# Editing an antibody Fv against a RelE/ParE family toxin

Our target was a bacterial type II toxin-antitoxin system RelE/ParE family toxin.

Target sequence: MTLPLILRPEAVHDLIVAHEWYEEQKVTLGADFLAQASAIFDRIRAFPEMYGIIWQDVRSCSLRRFPYVVYYRVLAERIEVLAVLHGSLNPA

Starting heavy (HC) and light (LC) variable domains, each numbered sequentially: VH: QVQLVQSGAEVKKPGASVKVSCKVSGYTADDIYIHWVRQAPGKGLEWMGGFLIIVRAAIYAQKFQGRVTMTEDTSTDTAYMELSSLRSEDTAVYYCATGDLGDLFSINLDPWGQGTLVTVSS VL: QSVVTQPPSVSAAPGQKVTISCSGSSSTIGSFEVSWYQQLPGTAPKLLIYDDTERASGIPDRFSGSKSGTSATLGITGLQTGDEADYYCGTLDKRTWPGVFGGGTKLTVL

Modelled complex:
């Protein structure tokens, strides 16, 4: 039984911005980006504590094929995705 | 064309939970965003949260965080909203509606389900 | 109260014009597009206007939307008795993301 994965508003915005940017580069590239985000979210759901802590209780995991990093935390009843940022950016 | 058909009306006692279903048909992409909106009798529309199908993840309005769970079953194309610890003020019509990822800087909710009345009374 | 506000009611005679305002802030209407919904009695809301000004499919051109700064306006010309309904604006809020609705405006056609 896996914990539910919940997106913080900031992470939803991050996914939206990245999706739109990649779609502007090439039709279907935004969809590919979201598919890779989905695959990493699946892995985080399956193994919530597999990826290392980078700050306090925040963990990070990189997407395949795209230079983006998922920042998340594991809480008692849920996984919370805090941000999905380009690898050259620092989370706030 | 996309169609949303919701489960029937429910009567619940305070403290119980309710799970409303929303069957989605007529779409060809997994990038649909399912929204849940409620409307208490004589009141306005209140956004509760949504489920982004392609990443199978939810976002909840802060007011409902901790009481609401939104899910989707890909094998049946059915979205679910479950609200726990019901109170009399949760009496409302609960709607599902679709949004499109293609315009992510707005809420463009079309179409809507027919609504599901949930009555919470002792 | 709602982060986005609307007048509770407006009225006008058949054939006339009415406007319905939707007032927000830089965190809502100032940052995001506005949609408008019509809710006839006993029915689900129906999308009228999206992306501030675009009519949804099948919506006659006597319905119009506009935005200036942190306020949006729904205009309805050639009022008909069938336009009697509740009208809602919807947008996003940076703080509560994604959705907020105005409190609704009851249109009476006299």
């Amino acid at each position: 039984m896996t914990l539910p994965l919940i997106l913080r508003p900031e992470a939803v915005h991050d996914l939206i911005v990245a999706h739109e940017w990649y779609e502007e580069q090439k039709v279907t590239l935004g969809a590919d980006f979201l598919a890779q985000a989905s695959a990493i979210f699946d892995r985080i759901r399956a193994f919530p504590e597999m990826y290392g802590i980078i700050w306090q209780d925040v963990r990070s995991c990189s997407l395949r094929r795209f230079p983006y990093v998922v920042y998340y935390r594991v809480l008692a009843e849920r996984i919370e995705v805090l941000a999905v940022l380009h690898g050259s950016l620092n989370p706030a | 064309q996309v169609q949303l058909v919701q489960s029937g009306a429910e009567v619940k006692k305070p403290g119980a939970s309710v799970k409303v279903s929303c069957k989605v048909s007529g779409y060809t992409a997994d990038d649909i965003y399912i929204h849940w909106v409620r409307q208490a009798p004589g009141k306005g529309l209140e956004w509760m949260g949504g489920f982004l199908i392609i990443v199978r993840a939810a976002i909840y309005a802060q007011k409902f965080q901790g009481r609401v769970t939104m899910t989707e079953d890909t094998s049946t194309d059915t979205a679910y909203m479950e609200l726990s610890s019901l109170r009399s003020e949760d009496t409302a019509v609960y709607y599902c509606a679709t949004g499109d990822l293609g315009d992510l800087f707005s809420i463009n909710l079309d179409p809507w389900g027919q609504g599901t009345l949930v009555t919470v009374s002792s | 109260q709602s982060v986005v506000t609307q007048p509770p009611s407006v009225s006008a005679a058949p054939g006339q014009k009415v406007t319905i305002s939707c007032s927000g802030s830089s965190s809502t209407i100032g940052s995001f597009e506005v949609s408008w919904y019509q809710q006839l009695p006993g029915t689900a809301p129906k999308l009228l206007i999206y992306d501030d000004t675009e009519r949804a499919s099948g919506i006659p051109d006597r319905f119009s939307g506009s935005k200036s700064g942190t306020s949006a306006t729904l205009g309805i010309t050639g009022l008909q008795t069938g336009d009697e309904a509740d009208y809602y604006c919807g947008t996003l809020d940076k703080r509560t993301w994604p959705g907020v609705f105005g409190g609704g405006t009851k249109l009476t056609v006299l």

Every structure and binding change you will see was predicted by computer, and none was measured in the lab.

## 1. HC A57W

Let's begin in CDR-H2 with HC A57W, which the calculation strongly disfavored. HC Ala57 had rested against Leu7, in a strand of the target. With tryptophan there, the antibody could not be placed with confidence. A large indole probably could not fit where a methyl group had sat. The starting sequence remained the working design.

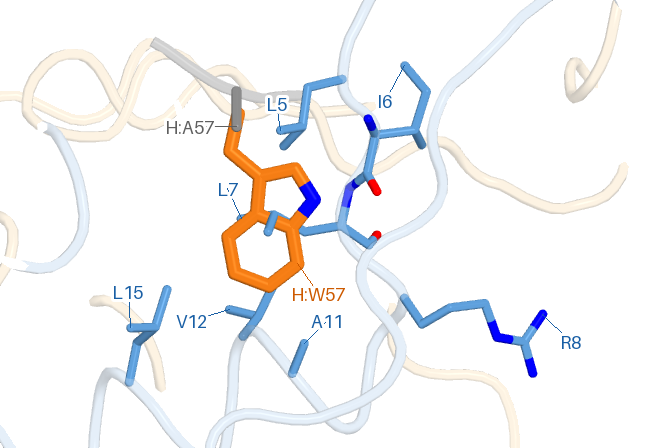
HC A57W laid onto the earlier pose near target Leu5, Leu7 and Val12, with the old side chain gray, the new one orange and target residues blue. The close-ups each come from a single predicted structure, whose polar contacts are dashed; only those that persist from model to model count as bonds in the text.

## 2. HC R56E

One residue back, HC R56E made predicted affinity decrease sharply. The arginine had formed a salt bridge with target Asp42 and a backbone hydrogen bond to target Arg45, despite that neighbor's positive charge. The variant gave no reliable complex, so we can only infer that facing Asp42 with another acid cost more than easing the repulsion from Arg45 could repay. Arginine stayed.

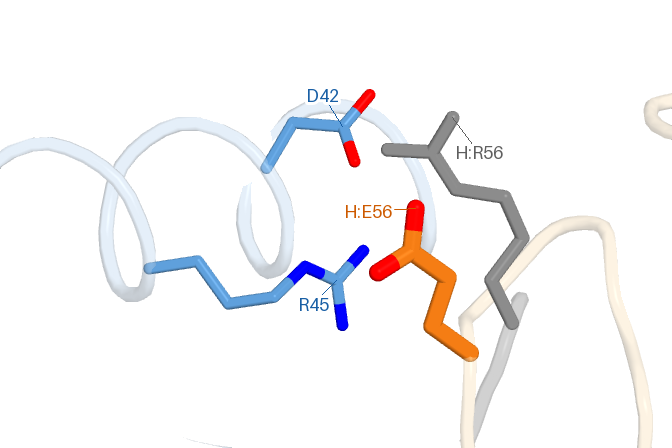
HC R56E with target Asp42 and Arg45.

## 3. HC L101G

Over in CDR-H3, HC L101G was far inferior by the score and was dropped. The leucine had only grazed target His19 and Leu34, yet without it the binding position became uncertain. Such light contacts hardly explain the loss. Perhaps the side chain supported the loop, or glycine made the backbone too flexible.

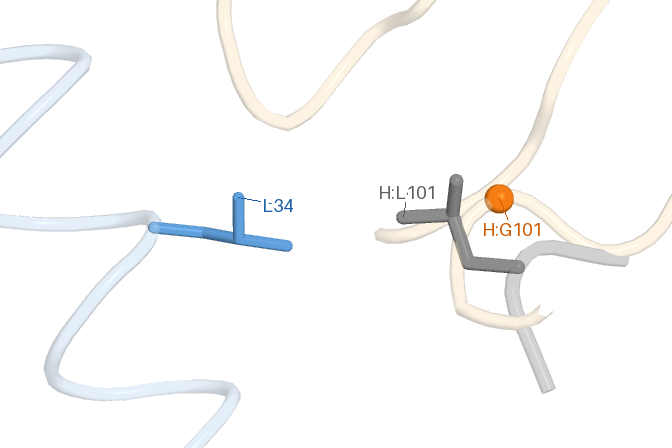
HC L101G laid onto the earlier pose, beside target Leu34.

## 4. HC L101I

At the same position, HC L101I left predicted affinity essentially unchanged. Isoleucine settled against target Ile16 and Leu34, and HC Val55 gained a backbone hydrogen bond to target Arg45. Notice that extra contacts need not mean a better result. Together with the glycine variant, this suggested that hydrophobic bulk mattered here more than its exact shape. The working design kept leucine.

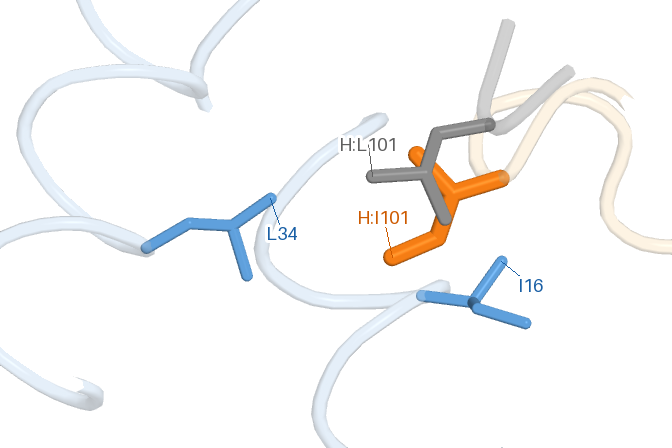
HC L101I with target Ile16 and Leu34.

## 5. HC F105L

Further along CDR-H3, HC F105L was neutral in the calculation. Phenylalanine had lain against Ile16 and Glu20 on a target helix, whereas leucine merely brushed His13 and Ile16. Apparently the ring was contributing little. The edit was not kept.

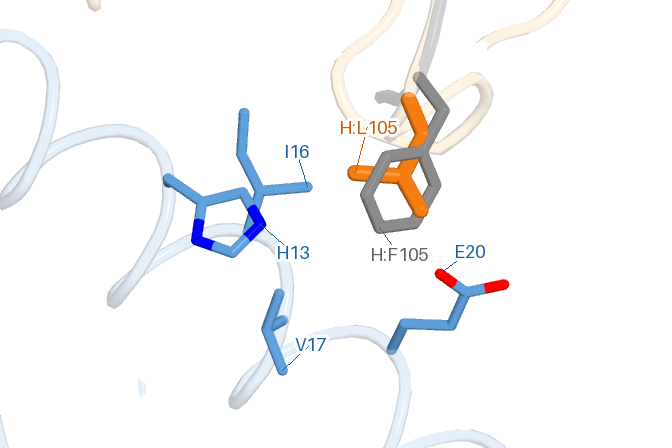
HC F105L with target His13, Ile16, Val17 and Glu20.

## 6. HC I54Y + R56P + A57Y

Back in CDR-H2, with HC I54Y + R56P + A57Y, the modelled interface deteriorated severely. HC Ile54 had contacted target Leu34 and made a backbone hydrogen bond to Ser38, while HC Arg56 and Ala57 had engaged target Asp42 and Leu7. No dependable arrangement emerged for the variant. Proline removes the charge and constrains the backbone, and the tyrosines may have crowded the site, but we cannot apportion the blame. None was retained.

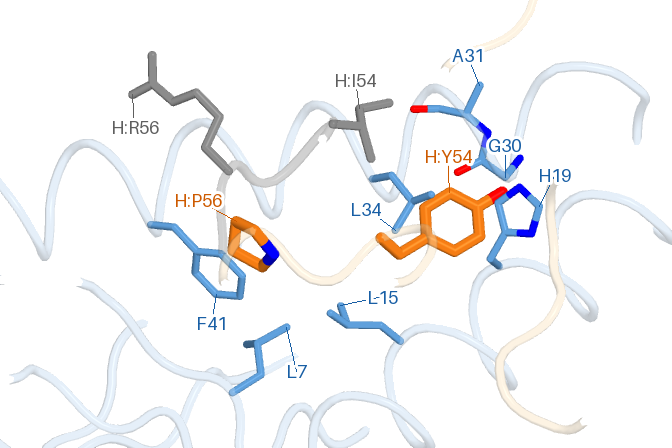
HC I54Y and R56P laid onto the earlier pose, near target Leu7, Leu15, Leu34 and Phe41.

## 7. HC V55T + L104W

The pair HC V55T + L104W was expected to hurt badly and was set aside. In CDR-H2, valine had sat against target Ser38 and Phe41; in CDR-H3, leucine had touched target Ile16. The new complex was too uncertain to read contacts from. Threonine may have brought a hydroxyl into greasy surroundings, or tryptophan may have been too large.

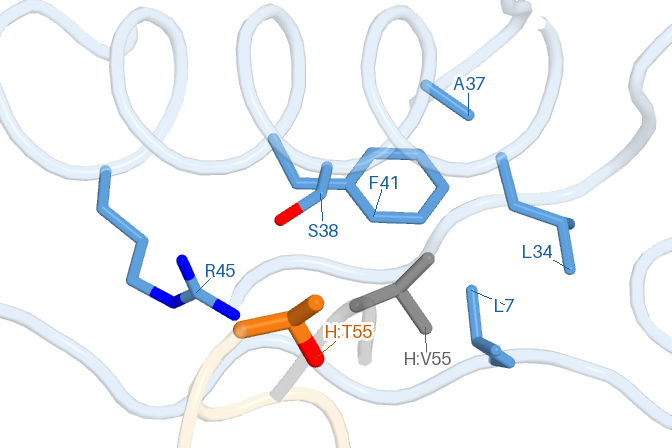
HC V55T with target Leu7, Leu34, Ser38 and Phe41.

## 8. HC V55F

With HC V55F, predicted affinity increased greatly. Phenylalanine kept valine's contacts with target Ser38 and Phe41, reached on to Leu15, Leu34 and Ala37, and made a backbone hydrogen bond to Arg45. Next door, HC Arg56 now leaned on target Arg45, and HC Ala57 reached target Leu5.

Why might a ring help so much? These contacts outlined a mostly nonpolar hollow between target helices, which valine had probably been too short to fill. This variant became the working design.

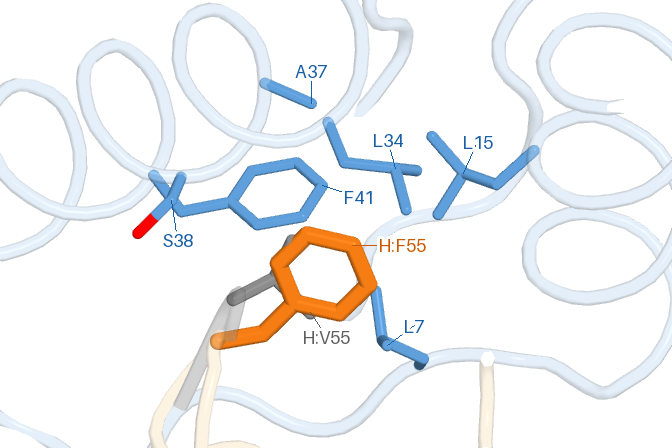
HC V55F with target Leu15, Leu34, Ala37, Ser38 and Phe41.

## 9. HC D31R

In CDR-H1, HC D31R was neither favored nor disfavored by the calculation. Neither aspartate nor arginine made lasting contact with the target, which probably explains why reversing the charge mattered so little. The working design stayed as it was.

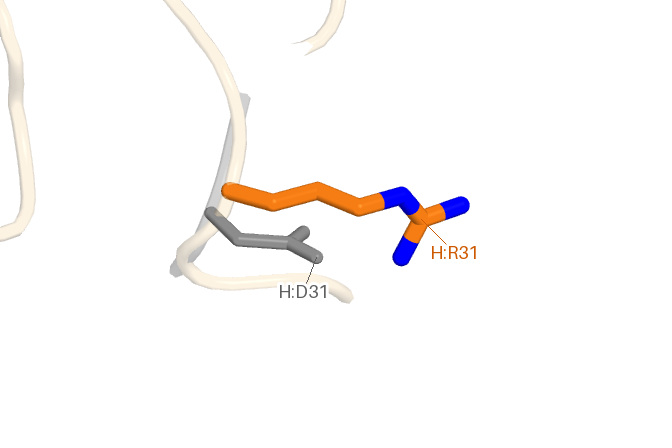
HC D31R, with no target residue close enough to be drawn.

## 10. HC F55L + A58S + F105I

The combination HC F55L + A58S + F105I was inferior by the score. Leucine at HC 55 still touched target Ala37, Ser38 and Phe41 but lost Leu15 and Leu34, and HC Ala57 lost target Leu5. In CDR-H2, HC Ser58 kept alanine's backbone pairing with target Leu7 and extended it to Leu5. HC Ile105 preserved the contacts with target Ile16 and Glu20. A less completely filled hollow was a plausible cause, although no edit was isolated. None carried forward.

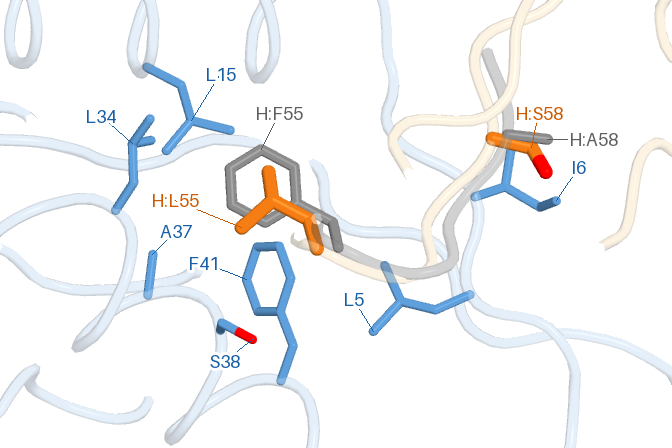
HC F55L and A58S with target Leu5, Leu15, Leu34 and Phe41.

## 11. HC L52F + G102E + F105M

Predicted affinity held about steady with HC L52F + G102E + F105M. At HC 52 in CDR-H2, a faint touch on target Leu7 became firmer contact with Leu7 and Val12. In CDR-H3, glutamate lost glycine's marginal contact with target His19, while methionine took over phenylalanine's place against Ile16 and Glu20. The edits may each have been minor, or may have cancelled. The working design did not change.

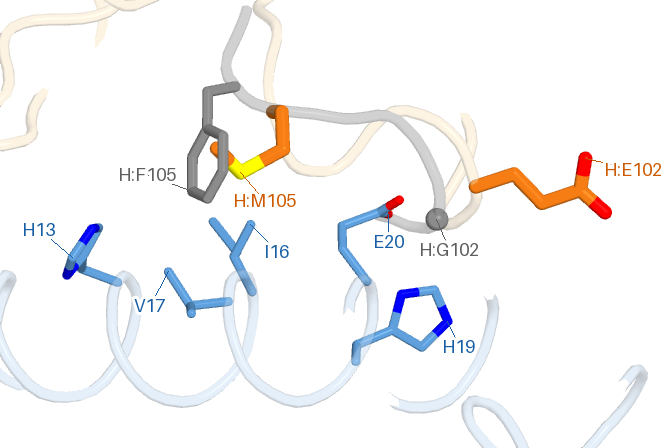
HC F105M and G102E with target His13, Ile16, His19 and Glu20.

## 12. HC D31R + LC W97L

With HC D31R + LC W97L, the modelled interface improved. HC Arg31 again had no persistent target contact. In CDR-L3, tryptophan had lain against target Pro9 and His13, and leucine kept only His13. Since HC D31R alone had been neutral, the LC edit was the likelier source, though the two may have acted together. The contacts themselves do not explain the gain. Both edits entered the working design.

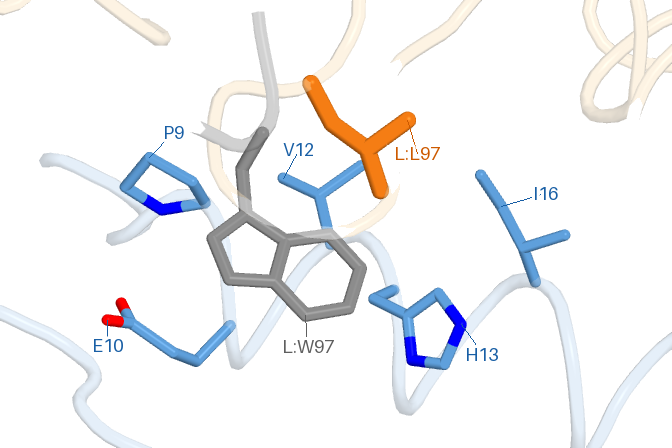
LC W97L with target Pro9, Glu10, Val12, His13 and Ile16.

## 13. HC R56K + L104I + F105G

HC R56K + L104I + F105G came out about level by the score and was not adopted. Lysine reproduced arginine's interactions, including the salt bridge to target Asp42 and the backbone hydrogen bond to Arg45. Isoleucine, like leucine, contacted target Ile16, while glycine only skimmed Ile16 and Glu20. Recall the glutamate at HC 56: the contrast suggested that positive charge mattered more than arginine itself.

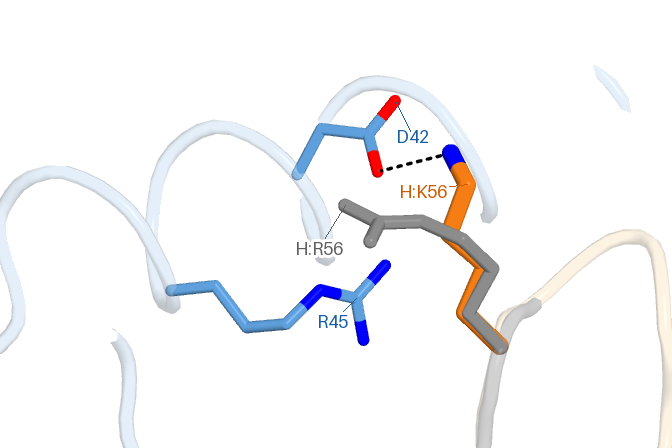
HC R56K with target Asp42 and Arg45.

## 14. HC L104G + LC P98L + LC G99P

The calculation favored HC L104G + LC P98L + LC G99P. Glycine traded leucine's hold on target Ile16 for slight contact with Ile16 and Glu20. In CDR-L3, where neither old residue had steadily touched the target, LC Leu98 now met Pro9, while LC Pro99 stayed out of contact.

Now look at the unedited residues. HC Arg31 reached target Leu34, HC Leu101 settled on Ile16, and HC Phe105 gained His13. The loops may have reseated themselves, but no single edit can take the credit. All three joined the working design.

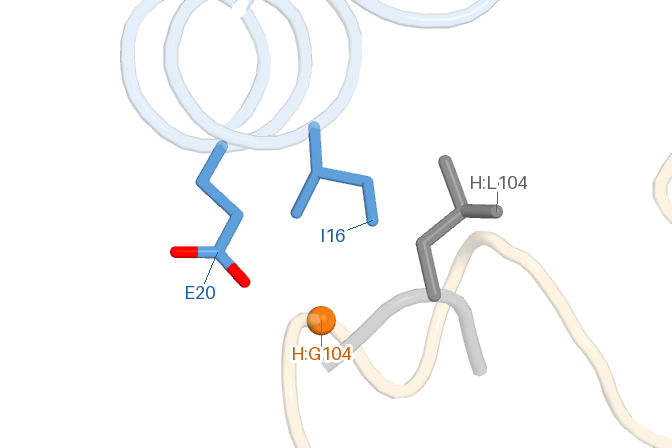
HC L104G with target Ile16 and Glu20.

## 15. HC L52I + F105R

HC L52I + F105R made no appreciable difference to predicted affinity and was not kept. Isoleucine matched leucine's contact with target Val12, but arginine gave up phenylalanine's contacts with His13, Ile16 and Val17. Elsewhere, HC Phe55 gained target Leu7 and lost Ala37, HC Asp103 gained target Glu20, and HC Leu101 lost target Ile16. Once again, the ring at HC 105 appeared dispensable.

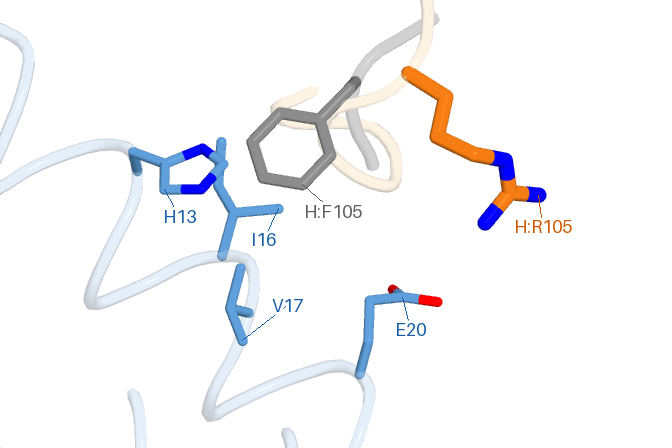
HC F105R with target His13, Ile16, Val17 and Glu20.

## What this target wants

The best design came from variant 14 and carried HC D31R + V55F + L104G with LC W97L + P98L + G99P. Its interface was confidently modelled, and it was far superior to the start by the score.

Its sequence: VH: QVQLVQSGAEVKKPGASVKVSCKVSGYTADRIYIHWVRQAPGKGLEWMGGFLIIFRAAIYAQKFQGRVTMTEDTSTDTAYMELSSLRSEDTAVYYCATGDLGDGFSINLDPWGQGTLVTVSS VL: QSVVTQPPSVSAAPGQKVTISCSGSSSTIGSFEVSWYQQLPGTAPKLLIYDDTERASGIPDRFSGSKSGTSATLGITGLQTGDEADYYCGTLDKRTLLPVFGGGTKLTVL

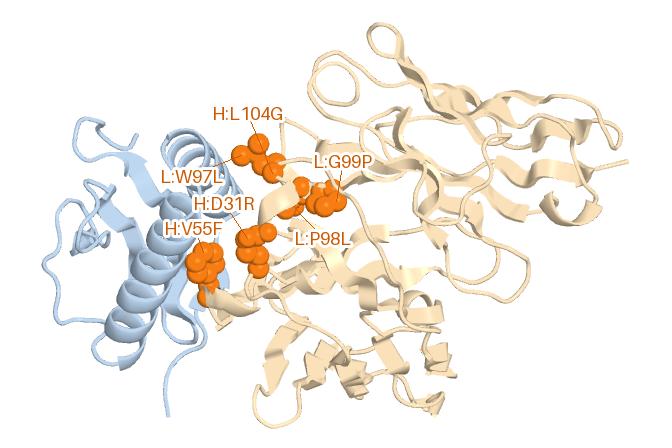
The whole final complex, with the target pale blue, the binder pale orange and side chains that differ from the start as orange spheres.

So what should you take away? CDR-H2 carried the core of the interface. The predictions favored a large hydrophobe, phenylalanine, at HC 55, among target Leu15, Leu34, Ala37 and Phe41. They favored a positive side chain at HC 56, facing target Asp42, and a small one at HC 57, where the neighboring HC Ala58 paired its backbone with the target strand at Leu5 and Leu7. HC Ile54, Ile59 and Tyr60 added nonpolar contacts on either side.

Around that core, the predictions favored leucine or isoleucine at HC 101. Leucines at LC 97 and 98, near target Pro9, and glycine at HC 104 belonged to favored variants, but only in combinations. HC 105 tolerated very different side chains.

Going by the calculation, avoid an acid at HC 56, tryptophan at HC 57 and glycine at HC 101, and be wary of smaller or polar residues at HC 55.